Notebook: replacements in a nanobody against an Hsp90 ATPase activator-like domain

Target sequence: MPTTNVERFVGAPRANVFRALLDARSVRTWMVPDGMSSRVLEFDPRVGGRFRISLTYDRPTEAGKTTAHTDTFHGVFARLVPDREVVQTVEFETEDPDLRGEMTVTYTLVDAPGGTTVTARHENLPPGLSPRDNETGFRMALAKLARLNERAAED
Starting nanobody sequence: DVQLVESGGGLVQAGGSLGLSCAASGTTISSYPVGWYRQAPGKQREMVATSYITGTIDYADSAKGRFTISRDNAKNTVYLQMNSLKPEDTAVYYCNYKTYGMFVPDEHYWGQGTQVTVSS

Computed backbone of the complex, before any changes:
């Protein structure tokens, strides 16, 4: 099962970035592809807490992982190290055998000059998620995370 | 440019057989789930067969026991062998592959279609 790693500098302190990883409103804003909208259905950001997020395509595509128009995934916050690390299990709600199975996403936060370096490691990718496309998607999501945090820090 | 080109359609009598093929270019279909769909006049497009990356194959109930999907990754081609054809199998047949992303939208990619007409 493949693993990907993506890094992004965020011009904000680790505490702000950590909060945005664990705040449902923030997650709805940054963890959503262009062309889709997000609904956060469950979000209990503590160790053992569940989350469930549904992404809906803005245009009809018939490509959705859960239904023709939606991608729903859920998981558990497996580990939280304040201001340093968030580990989540992730599973698509799908009948597609190419997408079934539990994945793990680990966000690691490290101080850097002027902000924070965020590393997202995604493990146990199912065969249907190509590593290259997954890296592209994470780069886009982390860019939104950065903009969200950097806008909050402005005058 | 990614293209999917179906061929092998035509007119056949009930009880007959046809083999469809779908040649892909601009992409490598071994990396994606691929399938055959069909659309009869006045009806919605429906799945006929899907070949998953894992090797699992799923058939619509109307196709089970009569149709067989297969791949030739060396030729970048997917096939649908249709046996014991019935007039209700008359439709335009499309091949398809799907791409998935976690933070990029999923996409369907369709061929132009090939007509299959089954006379009684």
């Amino acid at each position: 099962m493949p693993t990907t790693n993506v890094e992004r500098f965020v011009g904000a302190p680790r505490a702000n970035v950590f909060r945005a990883l664990l705040d449902a409103r923030s997650v709805r804003t940054w963890m959503v592809p262009d062309g889709m909208s997000s609904r956060v259905l469950e979000f209990d950001p503590r160790v053992g807490g569940r989350f469930r997020i549904s992404l809906t395509y803005d245009r009809p595509t018939e490509a959705g992982k859960t239904t023709a128009h939606t991608d729903t995934f859920h998981g558990v916050f497996a580990r939280l190290v304040p201001d340093r690390e968030v580990v989540q299990t992730v599973e698509f709600e799908t009948e597609d055998p190419d997408l079934r199975g539990e994945m793990t996403v680990t966000y690691t936060l490290v101080d850097a000059p002027g902000g924070t370096t965020v590393t997202a490691r995604h493990e146990n990718l199912p065969p249907g998620l190509s590593p290259r496309d997954n890296e592209t998607g994470f780069r886009m999501a982390l860019a939104k995370l950065a903009r969200l945090n950097e806008r909050a820090a402005e005058d | 440019d990614v293209q999917l080109v179906e061929s092998g359609g035509g007119l056949v009598q009930a009880g007959g057989s046809l083999g469809l093929s779908c040649a892909a270019s601009g992409t490598t279909i071994s990396s994606y789930p691929v399938g055959w769909y069909r659309q009869a006049p006045g009806k919605q497009r429906e799945m006929v067969a899907t070949s998953y990356i894992t090797g699992t194959i799923d058939y619509a109930d109307s196709a089970k026991g009569r149709f067989t999907i297969s791949r030739d990754n060396a030729k970048n081609t997917v096939y649908l062998q249709m046996n014991s054809l019935k007039p209700e199998d008359t439709a335009v047949y499309y091949c398809n592959y799907k791409t998935y992303g976690m933070f990029v939208p999923d996409e369907h990619y369709w061929g132009q279609g090939t007509q299959v007409t089954v006379s009684s």

The target was a bacterial domain annotated as Activator of Hsp90 ATPase homologue 1/2-like C-terminal domain-containing protein. The binder was a single-domain antibody (VHH) of 120 residues. Both chains were numbered sequentially as shown, not by an antibody scheme. The structures were predicted, and the binding outcomes were computed from them; nothing here was measured. "The parent sequence" means the best design at that point, and every mutant was compared with it.

In the starting model, two binder loops covered the site. CDR2 lay along an acidic target loop, Asp96-Pro97-Asp98: binder Tyr52 touched all three residues, Ile53 also reached target Pro127, and Thr56 sat against Pro97. CDR3 made the rest. Its Tyr100 met target Lys65, Asp96, Leu99 and Gly128. Met102 and Phe103 entered a largely nonpolar area that included target Met31, Val90, Phe92, Phe138 and Ala141. Pro105 rested on target Pro33 and Tyr57, and Asp106 paired with target Lys65.

1. Quick pass on T56D: by prediction, the replacement seems to hurt binding. In the parent sequence, the binder's Thr56, in CDR2, sat against target Pro97. The mutant gave no reliably placed complex, so its contacts could not be read. Pro97 lies between two target aspartates, and a plausible reason is that a third negative charge was repelled there. The parent sequence stayed as it was.

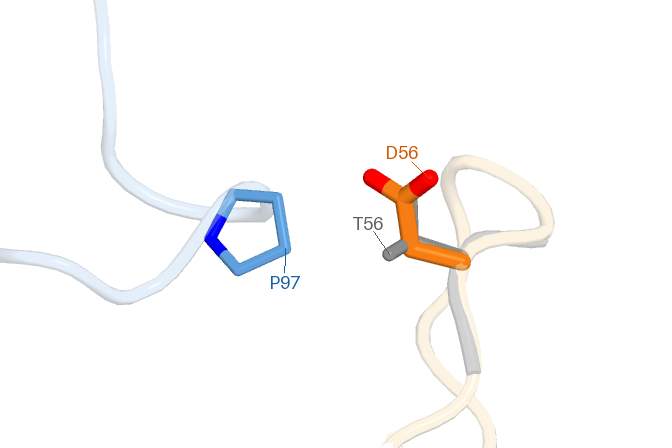
T56D in close-up, with the old side chain in gray, the new one in orange and target Pro97 in blue. Throughout, dashed lines are the polar contacts of just the one model drawn; only those that persist from model to model count as bonds in the text.

2. F103L in the binder: likely a better binder than the parent sequence, by prediction. Phe103, in CDR3, had touched target Met31, Gly137, Phe138 and Ala141. Leu103 kept all but Ala141, while neighboring Met102 gained contact with Phe138. Asp106 and His108 of the binder lost contacts with target Tyr57 and Ala63. The smaller nonpolar side chain may simply have fitted this pocket better. F103L was carried forward.

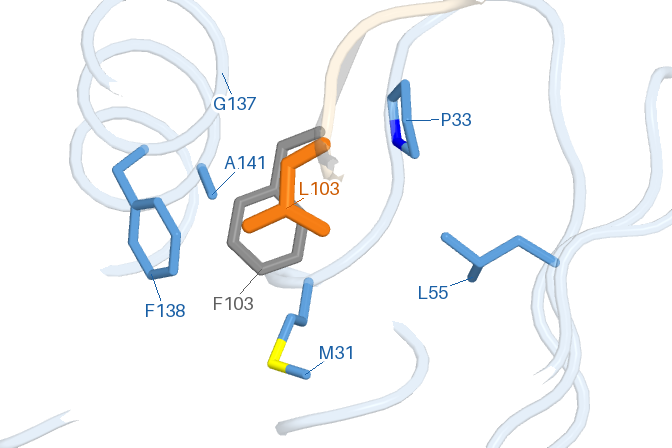
F103L in close-up, with target residues Met31, Pro33, Leu55, Gly137, Phe138 and Ala141.

3. The I53F variant should bind the target far less tightly than the parent sequence, according to the model. Ile53, in CDR2, had touched target Asp98 and Pro127, and its backbone had hydrogen-bonded to Asp98. Phe53 kept only Pro127. Next to it, Tyr52 lost Asp96 and Pro97, and Thr54 lost its backbone hydrogen bond to Asp98. Binder Tyr32 picked up Ser130 and Asp133, without making up the difference. The larger aromatic ring was probably too bulky for this spot. The mutant was dropped.

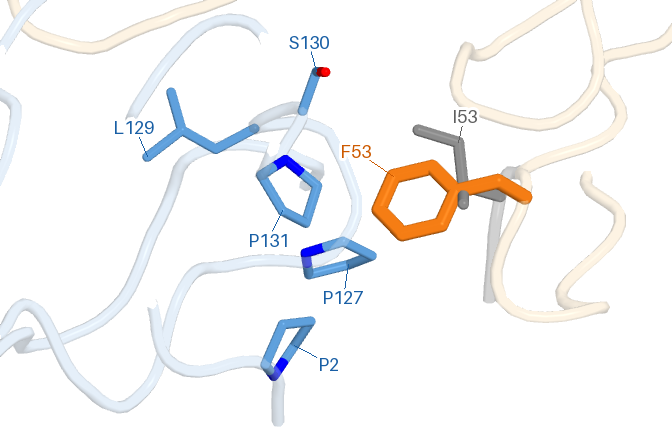
I53F in close-up, with the old binder laid onto the new pose and target residues Pro2, Pro127, Leu129, Ser130 and Pro131.

4. With T54V, binding comes out stronger than for the parent sequence, as predicted. Thr54, in CDR2, had hydrogen-bonded to target Asp98 through both its backbone and its side chain. Val54 kept the backbone bond, gave up the side-chain one, and gained contact with target Pro97 and Pro127. His108, in CDR3, also regained contacts with target Glu62 and Ala63. A nonpolar side chain between two prolines is a reasonable explanation. T54V joined F103L in the parent sequence.

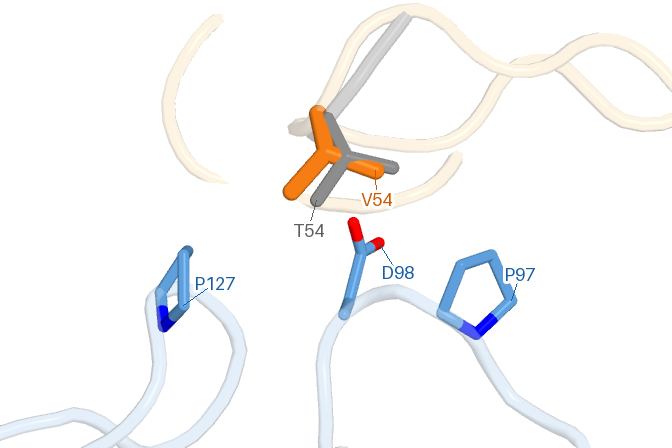
T54V in close-up, with target residues Pro97, Asp98 and Pro127.

5. The binder bearing P105Y engages the target less tightly than the parent sequence does, by prediction. Pro105, in CDR3, had rested against target Pro33 and Tyr57. Tyr105 kept Tyr57 and added Gly35, Met36 and Thr61, but lost Pro33. Asp106 beside it lost its close packing with target Lys65. More contacts at the changed position did not mean a better predicted outcome; the larger side chain may have disturbed its neighbor. The parent sequence was kept.

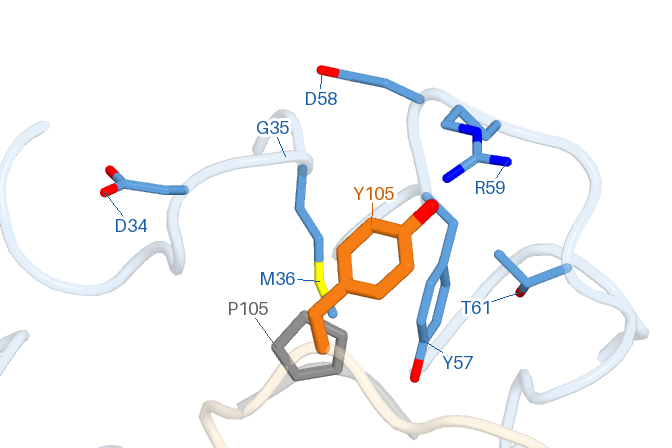
P105Y in close-up, with target residues Asp34, Gly35, Met36, Tyr57, Asp58, Arg59 and Thr61.

6. Relative to the parent sequence, Y100R makes the binder a better binder of the target, in the computed ranking. Tyr100, in CDR3, had touched target Lys65, Leu99 and Gly128 and hydrogen-bonded to Asp96. Arg100 kept those three contacts, formed a salt bridge with Asp96, and hydrogen-bonded to the backbone of Gly128. Its own backbone bonded to Ser130 and Asp133. Thr99 gained a hydrogen bond to Asp133, and the backbone of Met102 gained one to Asn134. Positive charge probably suits this acidic patch. Y100R was carried forward with F103L and T54V.

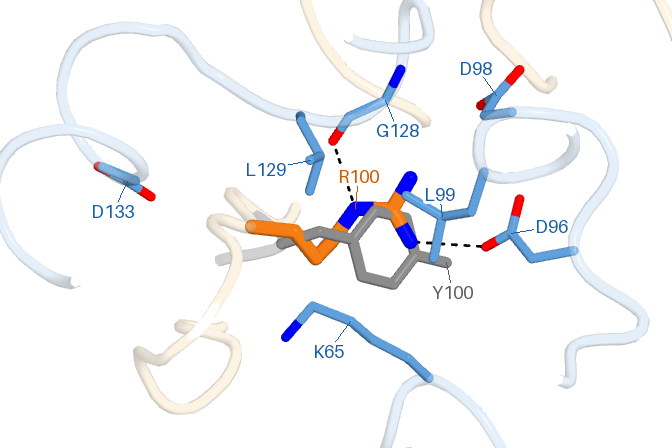
Y100R in close-up, with target residues Lys65, Asp96, Asp98, Leu99, Gly128, Leu129 and Asp133.

7. Quick pass on D106I: the replacement seems to hurt binding badly, by prediction. Asp106, in CDR3, had formed a salt bridge with target Lys65 and a side-chain hydrogen bond to Tyr57, despite lying near target Asp71, which has the same charge. Ile106 kept the backbone hydrogen bond to Tyr57 and touched Gly64 and Lys65, but could form neither polar side-chain link. Arg100 also lost its contacts with Gly128. Losing the charge pairing with lysine is the likely cause. The mutant was dropped.

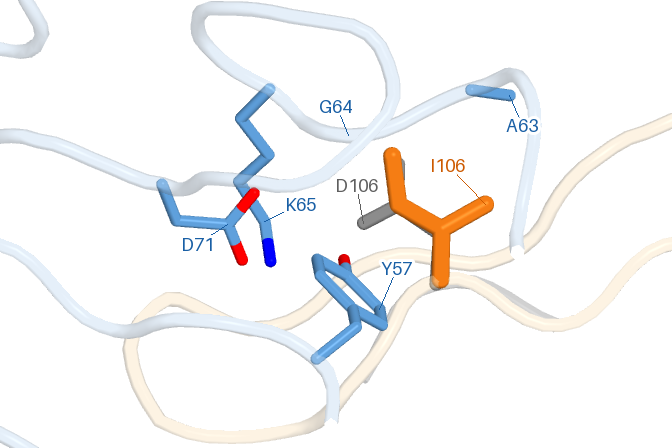
D106I in close-up, with target residues Tyr57, Ala63, Gly64, Lys65 and Asp71.

8. I57L in the binder: likely on par with the parent sequence, by prediction. Ile57, in CDR2, had no steady contact with the target, and neither did Leu57. The two side chains are also alike in size and polarity, so there was little reason to expect a change. The parent sequence stayed in place.

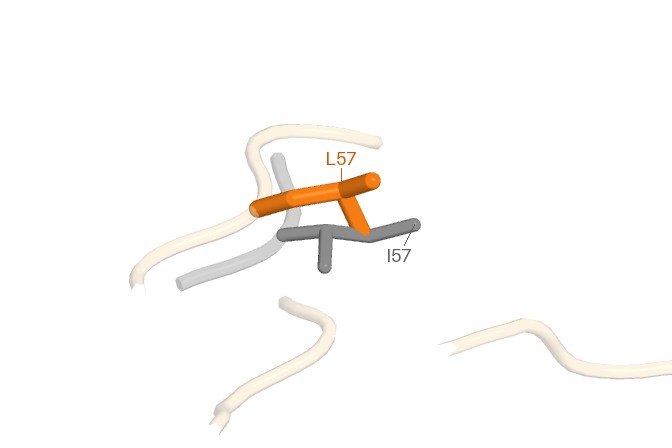
I57L in close-up, with no target residue near enough to be drawn.

9. The T99S variant should bind the target about as well as the parent sequence, according to the model. Thr99, in CDR3, had hydrogen-bonded to target Asp133, and Ser99 did the same. Elsewhere, His108 gained a hydrogen bond to the backbone of target Glu62, while Arg100 lost its packing against Lys65. Both side chains carry a hydroxyl group, which probably explains why the swap mattered so little. It was not carried forward.

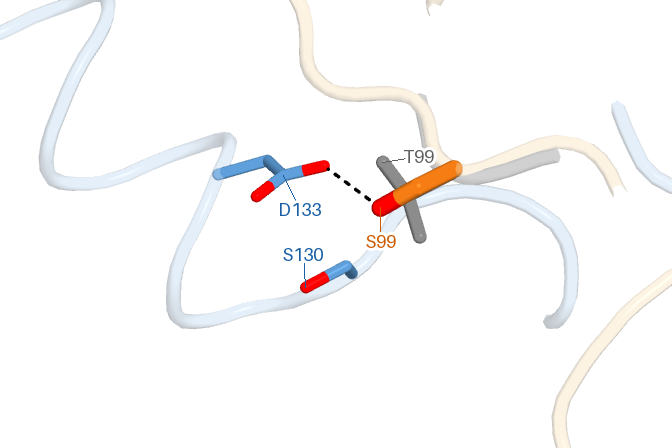
T99S in close-up, with target residues Ser130 and Asp133.

10. With G101F, binding comes out about equal to the parent sequence, as predicted. Gly101, in CDR3, had offered only a backbone hydrogen bond to target Lys65. Phe101 kept it and added contact with Asp133. Binder Lys98 gained contacts with target Ala63, and Arg100 reached Asp98. Against that, Thr99 lost its bond to Asp133, and Arg100 lost its packing on Lys65 and its backbone bond to Ser130. The gains and losses may have roughly canceled. The parent sequence was unchanged.

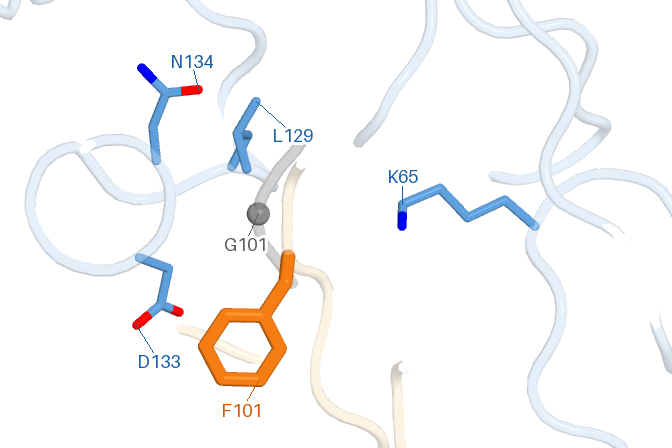
G101F in close-up, with target residues Lys65, Leu129, Asp133 and Asn134.

11. The binder bearing D106A engages the target less tightly than the parent sequence does, by prediction. Ala106 kept the backbone hydrogen bond to target Tyr57 and touched Ala63. It lost the side-chain bond to Tyr57 and the salt bridge with Lys65, just as Ile106 had. Leu103 lost target Phe73, and Val104 lost Asp133. Again the missing negative charge is the likeliest reason, although the predicted loss was smaller than with isoleucine. The mutant was dropped.

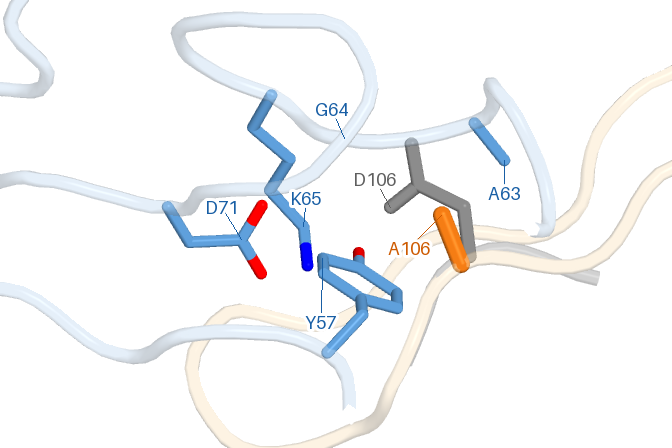
D106A in close-up, with target residues Tyr57, Ala63, Gly64, Lys65 and Asp71.

12. Relative to the parent sequence, L103I makes the binder a poorer binder of the target, in the computed ranking. Leu103 had touched target Met31, Phe73, Gly137 and Phe138. Ile103 kept all four and added Leu55, so the contacts at this position do not explain the result. The losses lay nearby: Thr99 and Val104 let go of Asp133, and Asp106 lost its side-chain hydrogen bond to Tyr57. Perhaps the different branching of isoleucine shifted the loop. Leucine was retained.

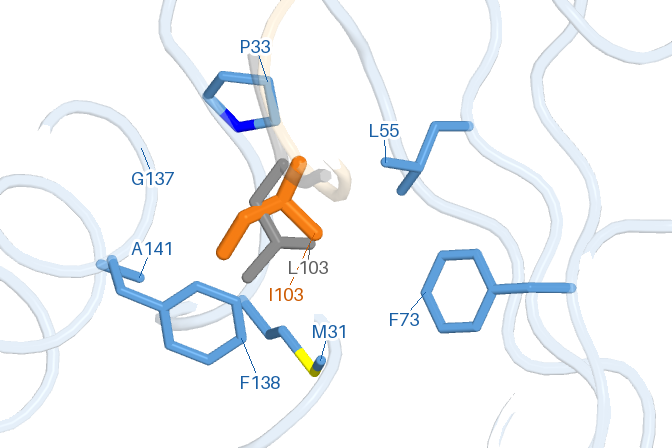
L103I in close-up, with target residues Met31, Pro33, Leu55, Phe73, Gly137, Phe138 and Ala141.

13. Quick pass on V54S: by prediction, the replacement seems to hurt binding by a wide margin. Val54 had touched target Pro97 and Pro127 while its backbone bonded to Asp98. Ser54 kept the backbone bond and added a side-chain bond to Asp98, but lost both prolines. In CDR3, the backbone of Val104 lost its hydrogen bond to Lys65. As with the earlier threonine, a hydroxyl bonded to Asp98 was apparently worth less than nonpolar contact. Valine stayed.

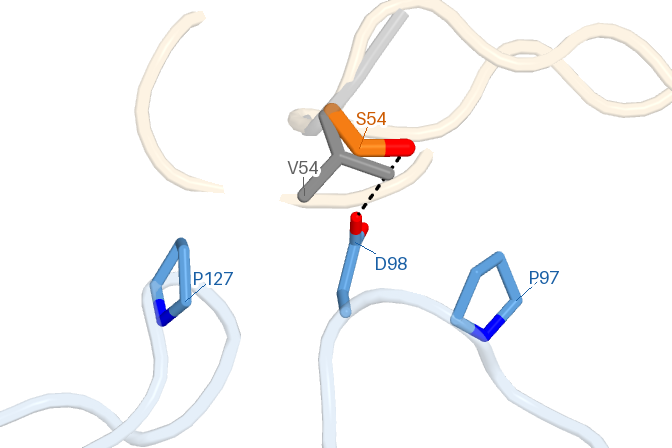
V54S in close-up, with target residues Pro97, Asp98 and Pro127.

14. P105Q in the binder: likely a poorer binder than the parent sequence, by prediction. Pro105 now touched target Pro33, Met36 and Tyr57; Gln105 kept the last two and lost Pro33. Met102 exchanged His122 for Leu129 and lost its backbone hydrogen bond to Asn134. His108 gained a bond to the backbone of Glu62, which did not rescue the design. A polar, flexible side chain probably suits this nonpolar surface less well. The parent sequence was kept.

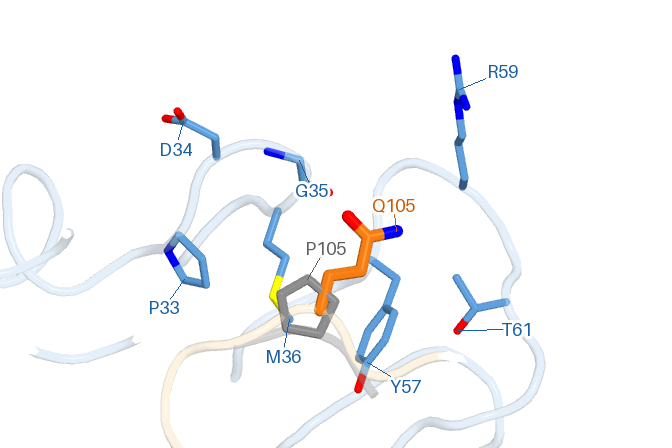
P105Q in close-up, with target residues Pro33, Asp34, Gly35, Met36, Tyr57, Arg59 and Thr61.

15. The P105K variant should bind the target less tightly than the parent sequence, according to the model. Lys105 touched target Gly35, Met36 and Tyr57 but, like tyrosine and glutamine before it, lost Pro33. Arg100 lost its packing on Lys65 and its hydrogen bond to the backbone of Gly128. Binder Tyr32 gained a bond to Asp133. The charged side chain found no charged partner here, which may be why it did not pay. Proline remained.

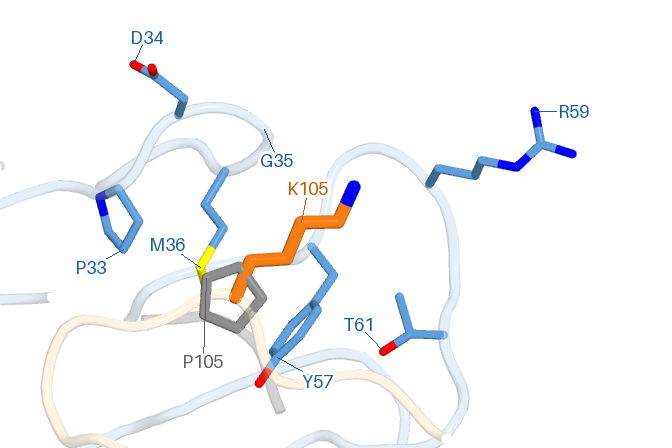
P105K in close-up, with target residues Pro33, Asp34, Gly35, Met36, Tyr57, Arg59 and Thr61.

16. With Y52R, binding comes out weaker than for the parent sequence, as predicted. Tyr52, in CDR2, had lain across target Asp96, Pro97 and Asp98. Arg52 formed a salt bridge with Asp96 but lost contact with the other two, and binder Val54 and Thr56 both came away from Pro97. Tyr32 gained Ser130 and Asp133. The aromatic ring's broad contact was probably worth more than one added charge pair. The mutant was dropped.

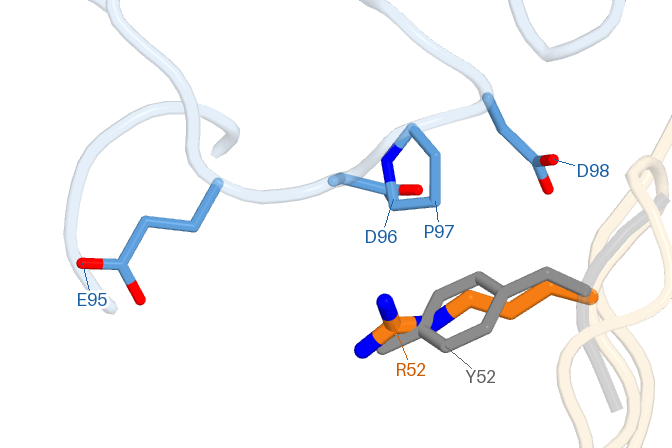
Y52R in close-up, with target residues Glu95, Asp96, Pro97 and Asp98.

17. The binder bearing I53T engages the target far less tightly than the parent sequence does, by prediction. Thr53 kept the backbone hydrogen bond and the contact with target Asp98, and even added a side-chain bond to it, but lost Pro127. Arg100 again lost Lys65 and its bond to the backbone of Gly128. The likely reason is the loss of nonpolar surface against the proline. Isoleucine stayed.

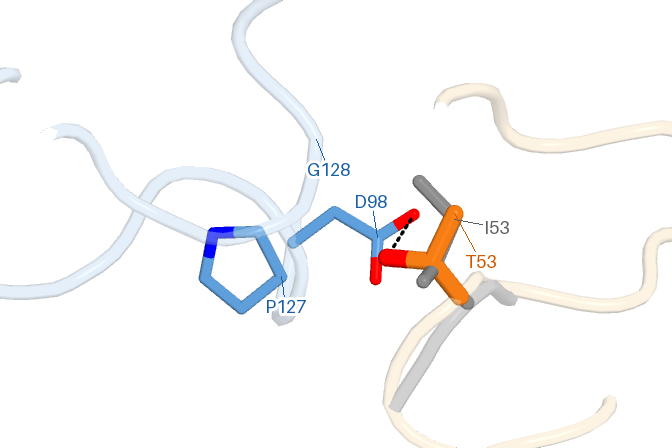
I53T in close-up, with target residues Asp98, Pro127 and Gly128.

18. Relative to the parent sequence, L103E makes the binder a much poorer binder of the target, in the computed ranking. Glu103 still touched target Met31, Gly137 and Phe138, added Pro33 and Ala141, and hydrogen-bonded to the backbone of Val32. It lost Phe73, and Met102 lost His122 and its backbone bond to Asn134. Placing a negative charge in a largely nonpolar pocket is the probable cost. The parent sequence stood.

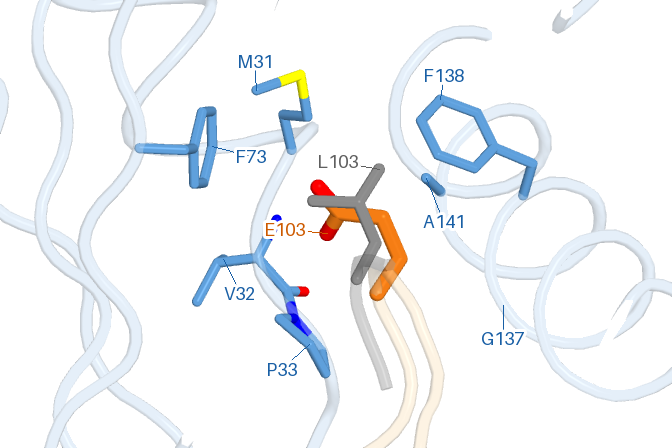
L103E in close-up, with target residues Met31, Val32, Pro33, Phe73, Gly137, Phe138 and Ala141.

The best design overall therefore carried T54V/Y100R/F103L, and it was predicted to bind far more strongly than the starting nanobody.

Final nanobody sequence: DVQLVESGGGLVQAGGSLGLSCAASGTTISSYPVGWYRQAPGKQREMVATSYIVGTIDYADSAKGRFTISRDNAKNTVYLQMNSLKPEDTAVYYCNYKTRGMLVPDEHYWGQGTQVTVSS

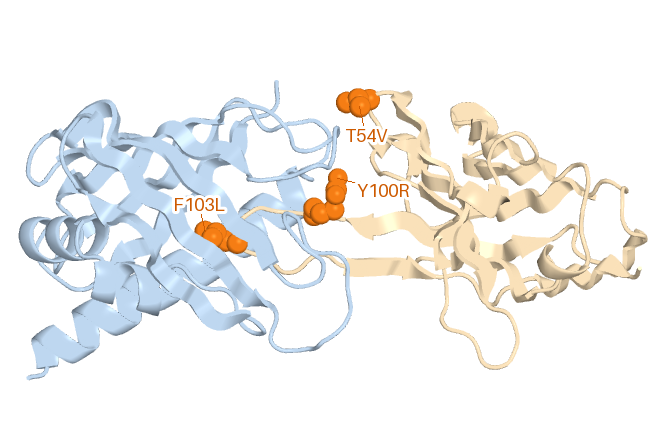
The whole final complex, with the target in pale blue, the binder in pale orange and the side chains that differ from the start as orange spheres.

What the predictions favored at this site was nonpolar contact in two places, with charge used sparingly between them. Against the target's Asp96-Pro97-Asp98 loop and Pro127, CDR2 did best with tyrosine at 52, isoleucine at 53 and valine at 54. At 53, a larger aromatic and a smaller polar side chain both fell far short; at 54, valine outranked threonine and serine, although each of those made an extra hydrogen bond to Asp98. Aspartate at 56 is best avoided beside this acidic loop.

In CDR3, arginine at 100 suited target Asp96, and aspartate at 106 suited target Lys65; both replacements that removed the charge at 106 were predicted to weaken binding. Position 103 called for leucine, ahead of phenylalanine, isoleucine and, by the widest margin, glutamate. Proline at 105 outranked tyrosine, glutamine and lysine, all of which lost target Pro33. Met102 made many contacts but was never varied, so its importance is only inferred. Positions 57, 99 and 101 tolerated the single replacement tried at each.

Two cautions follow. Adding a contact or a hydrogen bond often failed to improve the prediction when nonpolar contact was lost. And the Thr99 bond to Asp133 vanished in mutants ranked equal as well as in those ranked worse, so its loss alone says little.